# A helical minibinder for bacterial ribosomal protein uS2

The target is the bacterial small ribosomal subunit protein uS2.

Target sequence: MSYFQLEDMLRAGVHFGHLARRWSPKMKPYIFMEKNGVHIIDLQKTLVLADNALNALDAIAQTGREIMFVGTKKQAKNIIAAEAERAGMPYVCERWLGGMLTNFSTIRQSIRRMNAIDRMETDGTYDMITKKERLMLGREREKLMRILGGIATMTRIPAALFIVDIKKEHIAIKEARSLGIPIFAMVDTNCDPDLVDYVIPANDDAIRSIQLMVKAVADTIVNARALKVEQEVLAKMDEADGSEAEPEDPAAPESAE

Starting binder: MDRDDELMEELVELFFEELEEFREKNGDGDPSIDDLLDDPDWEEYIDRILEELRERLERRRRR

Predicted structure:
Amino acid sequence: MSYFQLEDMLRAGVHFGHLARRWSPKMKPYIFMEKNGVHIIDLQKTLVLADNALNALDAIAQTGREIMFVGTKKQAKNIIAAEAERAGMPYVCERWLGGMLTNFSTIRQSIRRMNAIDRMETDGTYDMITKKERLMLGREREKLMRILGGIATMTRIPAALFIVDIKKEHIAIKEARSLGIPIFAMVDTNCDPDLVDYVIPANDDAIRSIQLMVKAVADTIVNARALKVEQEVLAKMDEADGSEAEPEDPAAPESAE
Amino acid sequence: MDRDDELMEELVELFFEELEEFREKNGDGDPSIDDLLDDPDWEEYIDRILEELRERLERRRRR
Repeated sequence: MSYFQLEDMLRAGVHFGHLARRWSPKMKPYIFMEKNGVHIIDLQKTLVLADNALNALDAIAQTGREIMFVGTKKQAKNIIAAEAERAGMPYVCERWLGGMLTNFSTIRQSIRRMNAIDRMETDGTYDMITKKERLMLGREREKLMRILGGIATMTRIPAALFIVDIKKEHIAIKEARSLGIPIFAMVDTNCDPDLVDYVIPANDDAIRSIQLMVKAVADTIVNARALKVEQEVLAKMDEADGSEAEPEDPAAPESAE
Repeated sequence: MDRDDELMEELVELFFEELEEFREKNGDGDPSIDDLLDDPDWEEYIDRILEELRERLERRRRR
């Protein structure tokens, strides 16, 4: 499936990499040219690689497994949170804590603590503690929600990560690789593409570039899940029709005799 | 493929022409590519670039 037109990427500035002196030589196959000290990303390759990546994410999403969005840089934080929430997927946008994947059982304890504080507001416990204690619990809950809110409903390790800026998110990459989790990422010219499984060569600093790619990933997931639900509804309709038809036919003629 | 490479070279050339005009207009600080991309008028800049590109592409079709 073709997810992008060249013009979409041009308007978003997807092709503008980093200063040439900051480049990773491993990005050479994805660089079209250097002009005025800046590497220009080959968007014909980005189009092909993005289609490949989104087709793979579509297949994963159709299984019903989760895809985690990761992007903590300033330009990405709000985009990651908004698009992952729209897609119903877990995300990390404030800060990656070491062990979020590799020590997930400990992270789940912190999520359970956050949920316990929330229950105190509705079960009457807040009326039984001091104002000072309520303020302290509120501060703790706010901190936990800011960091862990995006994974609060995640009960198992995701099937894949989608990452903005693999250099900044190097800890998340290390953890995903140690667990064998497929990594999909926007990879700028200053990054090592060998660290990820699905490279999308792209500007990872420009808000328009990040929005274009993250929105496309979220759209892909939303569409894949809508298709899965439709298929489940159709399967239930076929099962119900078959059951009603079979019992009525044999019973009715025999009873009349 | 050679046609697509020529298109990209023209686009890059046009973009850096627009960047130089942007720098002349905003004289201090030597604005970067990121400054141009973040400028509120970026849609106007990119529209001009793409329109000029279409004109150059039409001229090359006569060859």

All structures and binding effects here are computed, reflecting how a prediction judges each interface, and none is measured.

## The surface around target Leu10 and Arg11

The first design changes the starting binder's glutamate 9 to tryptophan, leucine 37 to asparagine and tryptophan 42 to tyrosine. Glu9 rests on target Phe32, Leu37 meets target Phe16 and bonds through its backbone to target Arg208, and Trp42 lies against that arginine while hydrogen-bonding to the backbone of target Arg11. Predicted affinity decreases relative to the start. The variant cannot be placed reliably, so the cause is unclear, and the starting binder remains the current lead.

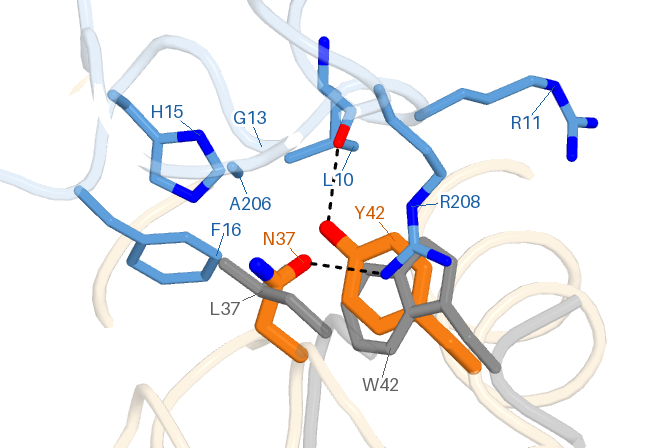
Tryptophan 42 to tyrosine and leucine 37 to asparagine near target Arg11, Phe16 and Arg208, with old side chains gray, new ones orange and target residues blue. Only one of the repeated predictions is pictured each time, with dashes for its possible hydrogen bonds; the description keeps to bonds found in a majority of the models.

Next is isoleucine 46 to tyrosine, at a third-helix position touching target Arg11. With this replacement, the binder is predicted to bind much more strongly. Tyr46 reaches target Leu10 as well as Arg11, and binder Asp34 gains a hydrogen bond to target Asn203, although binder Asp47 and Leu50 lose their contacts. The broad ring probably covers the leucine and the arginine's hydrocarbon stem better than isoleucine can. This design becomes the current lead.

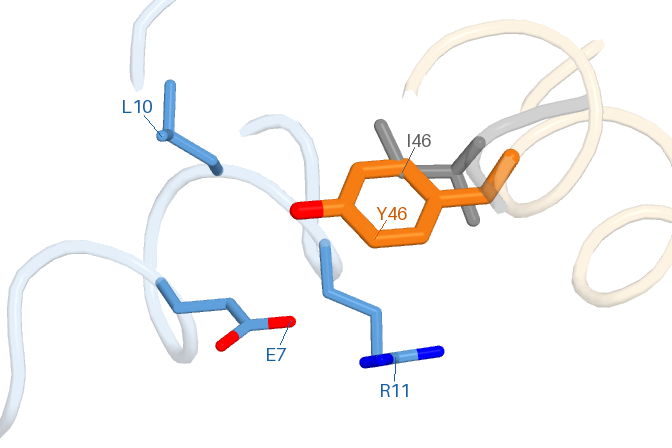
Isoleucine 46 to tyrosine, beside target Glu7, Leu10 and Arg11.

The following design combines methionine 8 to aspartate, glutamate 13 to arginine and glutamate 43 to arginine. In the current lead, Met8 contacts target Leu10 and Phe32, Glu13 forms a salt bridge with target Lys35, and Glu43 pairs with target Arg11 and Arg208. Given these changes, the binder will likely bind far worse. No dependable complex emerges. A charge on a greasy patch and arginines facing positive residues are all plausible causes, but they cannot be separated.

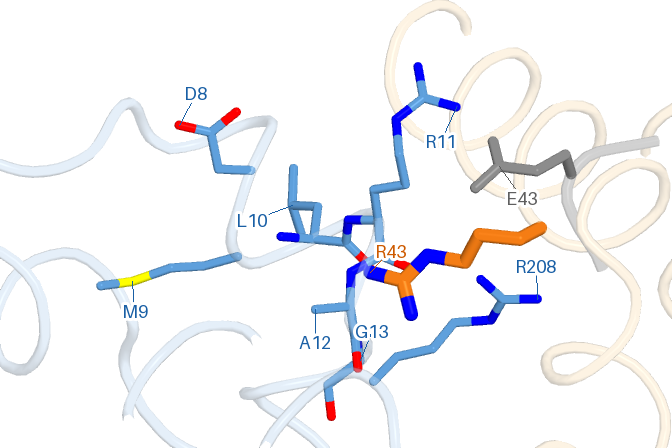
Glutamate 43 to arginine, overlaid on the earlier pose near target Arg11 and Arg208.

## The second helix and target Asn203 to Arg208

Aspartate 5 to alanine, aspartate 34 to glutamine and aspartate 38 to arginine come together. Asp5 touches target Phe32, while Asp34 bonds to target Asn203 and sits by Ala206 and the like-charged Asp205. Asp38 rests on target Ile207 and hydrogen-bonds to its backbone. Versus the current lead, this variant is probably a much weaker binder. The binder shifts: Ala5 only grazes the target, Gln34 bonds to the backbone of target Gly17, and Arg38 pairs with target Asp205. Binder Leu37 loses its backbone bond to target Arg208, suggesting that the second helix has left its preferred seat.

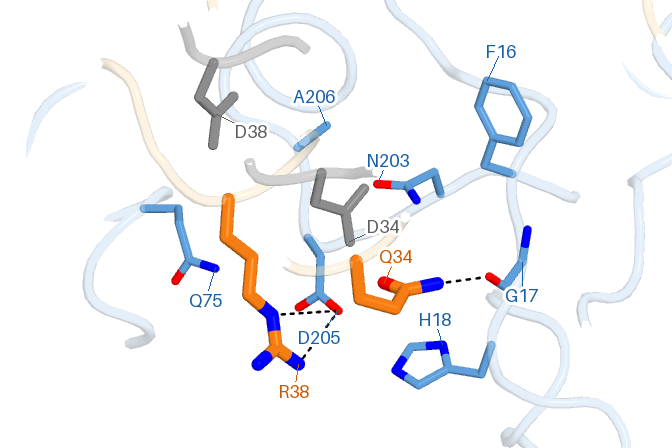
Aspartate 34 to glutamine and aspartate 38 to arginine, near target Gly17, Asn203 and Asp205.

Aspartate 38 to arginine is then made alone, replacing the side chain that bonds to target Ile207. Computed affinity falls steeply against the current lead. Arg38 finds no lasting partner, and binder Asp34 loses its bond to target Asn203. Target Ile207 begins a helix, where exposed backbone NH groups typically welcome a short, negative acceptor. Arginine is long, positive and a donor, which probably explains the loss.

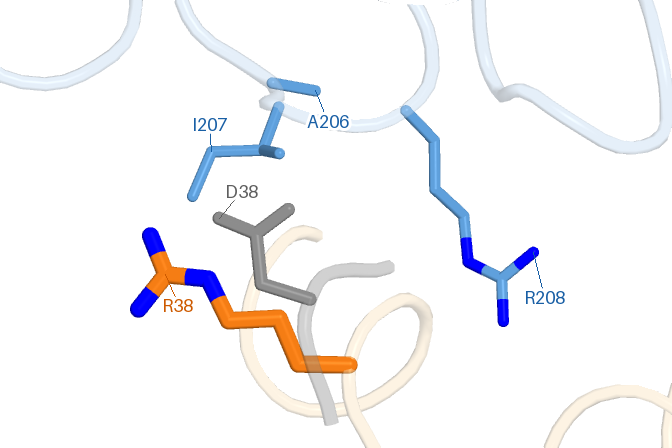
Aspartate 38 to arginine, beside target Ala206, Ile207 and Arg208.

Another design makes methionine 8 to proline, aspartate 38 to leucine and glutamate 43 to histidine. The original residues respectively contact target Leu10 and Phe32, bond to target Ile207, and pair with target Arg11 and Arg208. Edited this way, the binder is expected to bind far less strongly. Its placement is too uncertain to read contacts from. Proline may disrupt the first helix and leucine's side chain cannot accept hydrogen bonds, but no replacement can be singled out.

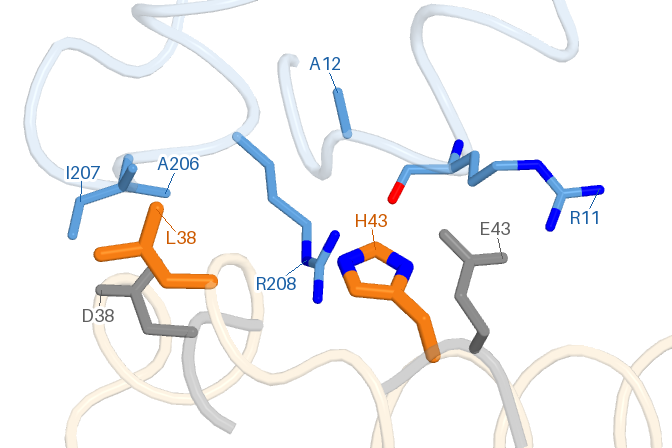
Glutamate 43 to histidine and aspartate 38 to leucine, overlaid on the earlier pose near target Arg11, Ile207 and Arg208.

Leucine 37 to aspartate alters a residue that lies against target Gly13 and Ala206, with its backbone bonded to target Arg208. With it, the binder will likely bind much worse than the current lead. The prediction settles on no trustworthy arrangement. Presumably this nonpolar spot offers little to repay a carboxylate for shedding its water.

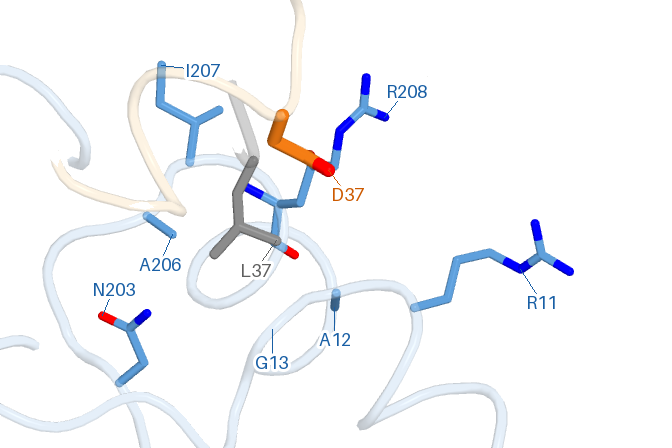
Leucine 37 to aspartate, overlaid on the earlier pose near target Gly13, Ala206 and Arg208.

Next come aspartate 34 to asparagine, glutamate 43 to phenylalanine and arginine 63 to glutamine. Asp34 bonds to target Asn203 close to Asp205, Glu43 pairs with target Arg11 and Arg208, and Arg63 has no regular contact. Versus the current lead, this is probably the stronger binder. Asn34 keeps the hydrogen bond and nestles against target Asp205 and Ala206, Phe43 lies against both arginines, and Gln63 stays free. Binder Asp38 adds a bond to the backbone of target Arg208. Relief of repulsion from target Asp205 may help, though no replacement is tested alone. All three carry forward in the new lead.

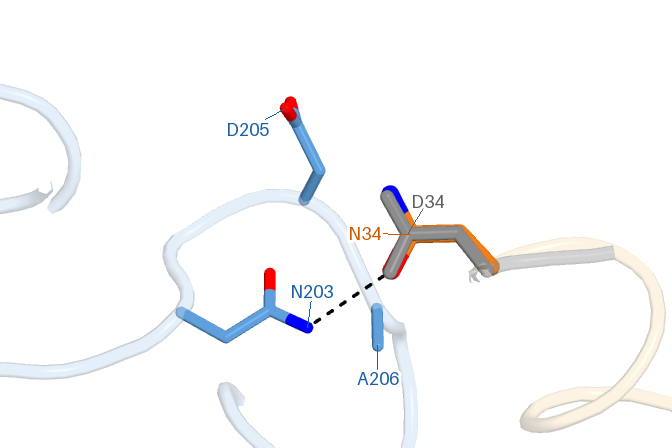
Aspartate 34 to asparagine, beside target Asn203, Asp205 and Ala206.

Aspartate 38 to arginine is tried on this lead, where Asp38 touches target Ala206 and bonds to the backbones of target Ile207 and Arg208. Predicted affinity drops sharply. Arg38 forms a salt bridge with target Asp205, but the binder moves and its Leu37 loses the backbone bond to target Arg208. The new charge pair apparently cannot replace the backbone bonds.

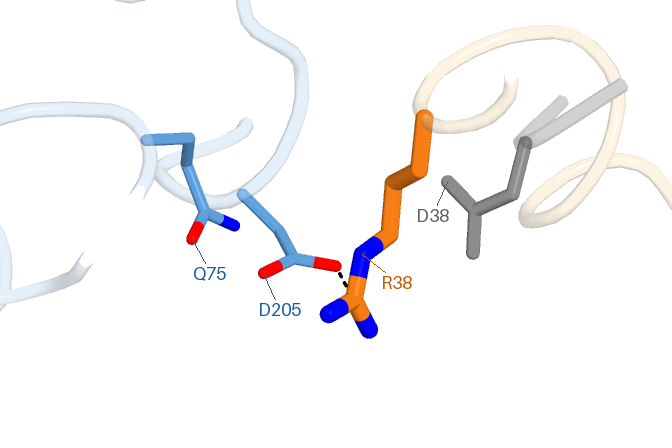
Aspartate 38 to arginine near target Gln75 and Asp205, with the old binder overlaid on the new pose.

## The third helix and the target's charged residues

Arginine 54 to lysine changes a binder position with no persistent target contact. So edited, the binder is predicted to bind much less strongly than the current lead. Lys54 gains a salt bridge with target Glu7, while binder Leu37 leaves target Gly13 and Ala206, and binder Asp38 also leaves Ala206. The second helix may be loosened, but the contacts do not explain so large an effect from so mild a change.

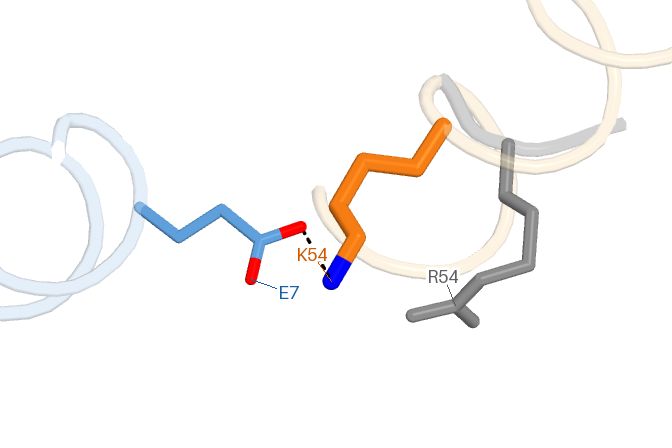
Arginine 54 to lysine near target Glu7, with the old binder overlaid on the new pose.

Phenylalanine 43 to aspartate replaces the ring lying against target Arg11 and Arg208. Given this change, the binder will likely bind about as well as the current lead. Asp43 forms salt bridges with both arginines and binder Asp47 pairs with target Arg11, while binder Asp38 loses its bond to target Arg208. These arginines seem to accept either an aromatic face or a negative charge. The lead keeps Phe43.

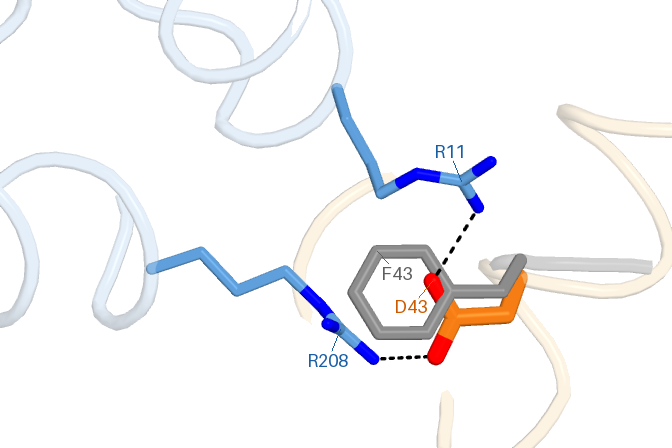
Phenylalanine 43 to aspartate, beside target Arg11 and Arg208.

## The nonpolar patches at target Phe32 and Phe16

This design carries aspartate 4 to glutamate, methionine 8 to tyrosine and serine 32 to threonine. Of the old residues, only Met8 holds steady contacts, with target Leu10 and Phe32. Versus the current lead, the variant is probably a far weaker binder. Glu4 brushes target Gln44 and Thr32 remains uninvolved. Tyr8 trades target Leu10 for Leu6, Asp42 and Leu43, and bonds to the backbones of target Ile41 and Leu43. However, binder Leu37, Asp38 and Asp39 all lose their bonds to target Arg208, which may outweigh those gains.

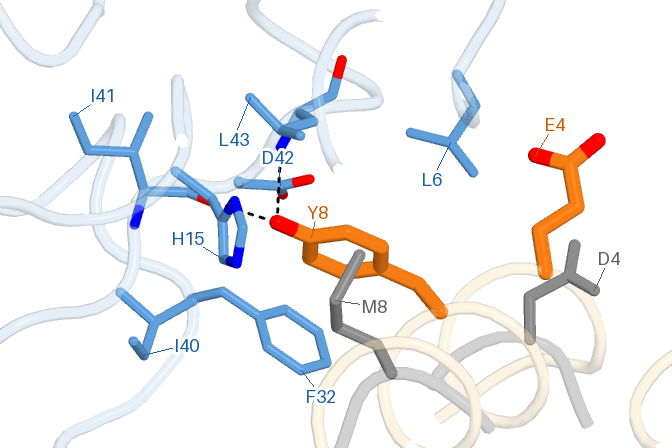
Methionine 8 to tyrosine and aspartate 4 to glutamate, near target Leu6, Phe32, Ile41 and Leu43.

Methionine 8 to tyrosine is next joined by isoleucine 33 to valine and glutamate 51 to aspartate. Met8 meets target Leu10 and Phe32, Ile33 spans target Phe16 and Val38, and Glu51 has no stable partner. Computed affinity is greatly reduced relative to the current lead. Tyr8 again leaves target Leu10 and bonds to target Ile41, Val33 no longer reaches target Val38, and Asp51 pairs with target Arg11. Binder Trp42 and Asp39 lose their bonds to target Arg11 and Arg208, respectively. The bulkier tyrosine or the shorter valine could be unseating the binder.

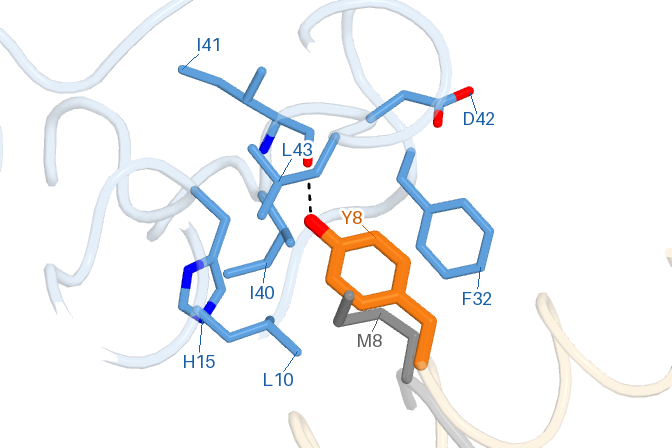
Methionine 8 to tyrosine, near target Leu10, Phe32, Ile40 and Ile41.

Leucine 37 to phenylalanine enlarges the residue fitted among target Gly13, Phe16 and Ala206. With this replacement, the binder is expected to bind far less strongly than the current lead. Phe37 keeps the backbone bond to target Arg208 and reaches target Ala12, but leaves Ala206. Neighboring binder Asp38 loses its bonds to target Ile207 and Arg208. Together with the aspartate result, this suggests that the site needs both leucine's nonpolar character and its size.

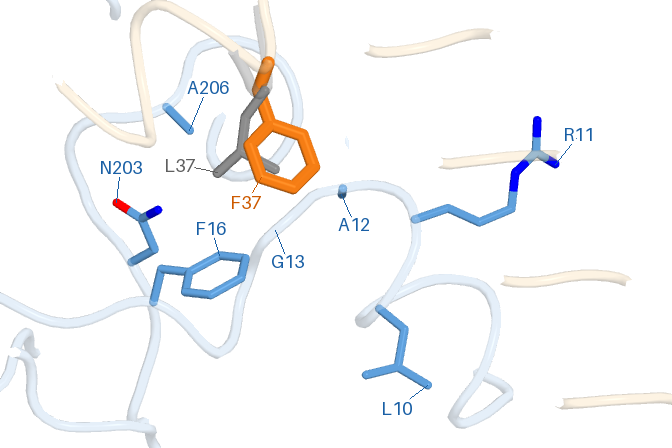
Leucine 37 to phenylalanine, near target Ala12, Gly13, Phe16 and Ala206.

Methionine 8 to tyrosine, isoleucine 33 to valine and aspartate 38 to arginine are combined. The old residues respectively touch target Leu10 and Phe32, span target Phe16 and Val38, and bond to target Ile207 and Arg208. Given these, the binder will likely bind far worse than the current lead. Tyr8 reaches target His15, Ile40 and Leu43, Val33 retains only target Phe16, and Arg38 turns to target Asp205. Arginine 38 is damaging alone and could account for the result, leaving the others' share unknown.

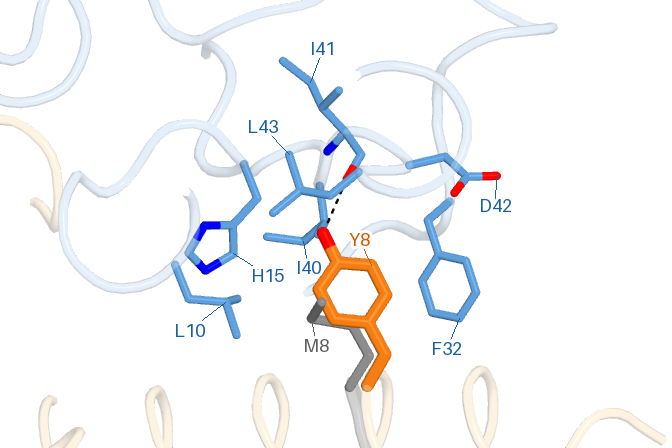
Methionine 8 to tyrosine, near target His15, Phe32, Ile40 and Leu43.

## What the predictions favor

The best design overall carries aspartate 34 to asparagine, glutamate 43 to phenylalanine, isoleucine 46 to tyrosine and arginine 63 to glutamine. Its interface is modelled with confidence, and its predicted binding is far better than the starting binder's.

Final binder: MDRDDELMEELVELFFEELEEFREKNGDGDPSINDLLDDPDWFEYYDRILEELRERLERRRRQ

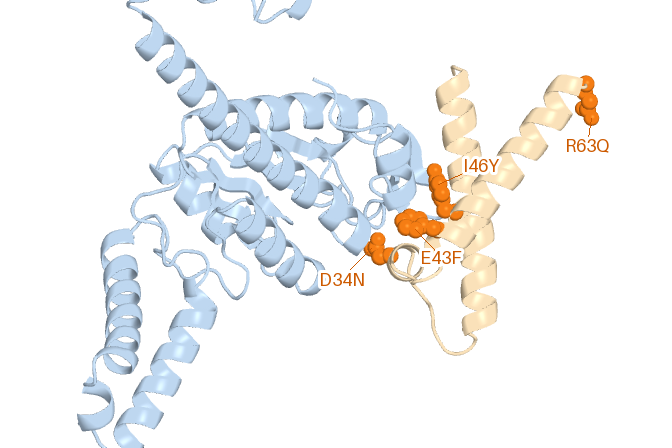
The final complex, with the target pale blue, the binder pale orange and side chains that differ from the start as orange spheres.

The predictions favor tyrosine at binder position 46, covering target Leu10 and Arg11 and, in the final model, hydrogen-bonding to target Glu7. They also favor a closely seated second helix, with leucine at 37 among target Gly13, Phe16 and Ala206, and aspartate at 38 for the backbone of target Ile207 and Arg208. Neutral asparagine at 34 appears to suit the spot beside target Asp205, while position 43 takes phenylalanine or aspartate about equally.

Binder Met8, Ile33 and Trp42 are worth keeping, although they are only ever replaced in combination. So is binder Arg54, for reasons that remain unclear. The predictions argue against arginine at 38 and against aspartate or phenylalanine at 37. More broadly, they disfavor new salt bridges or extra bulk that come at the cost of the hydrogen bonds around target Ile207 and Arg208.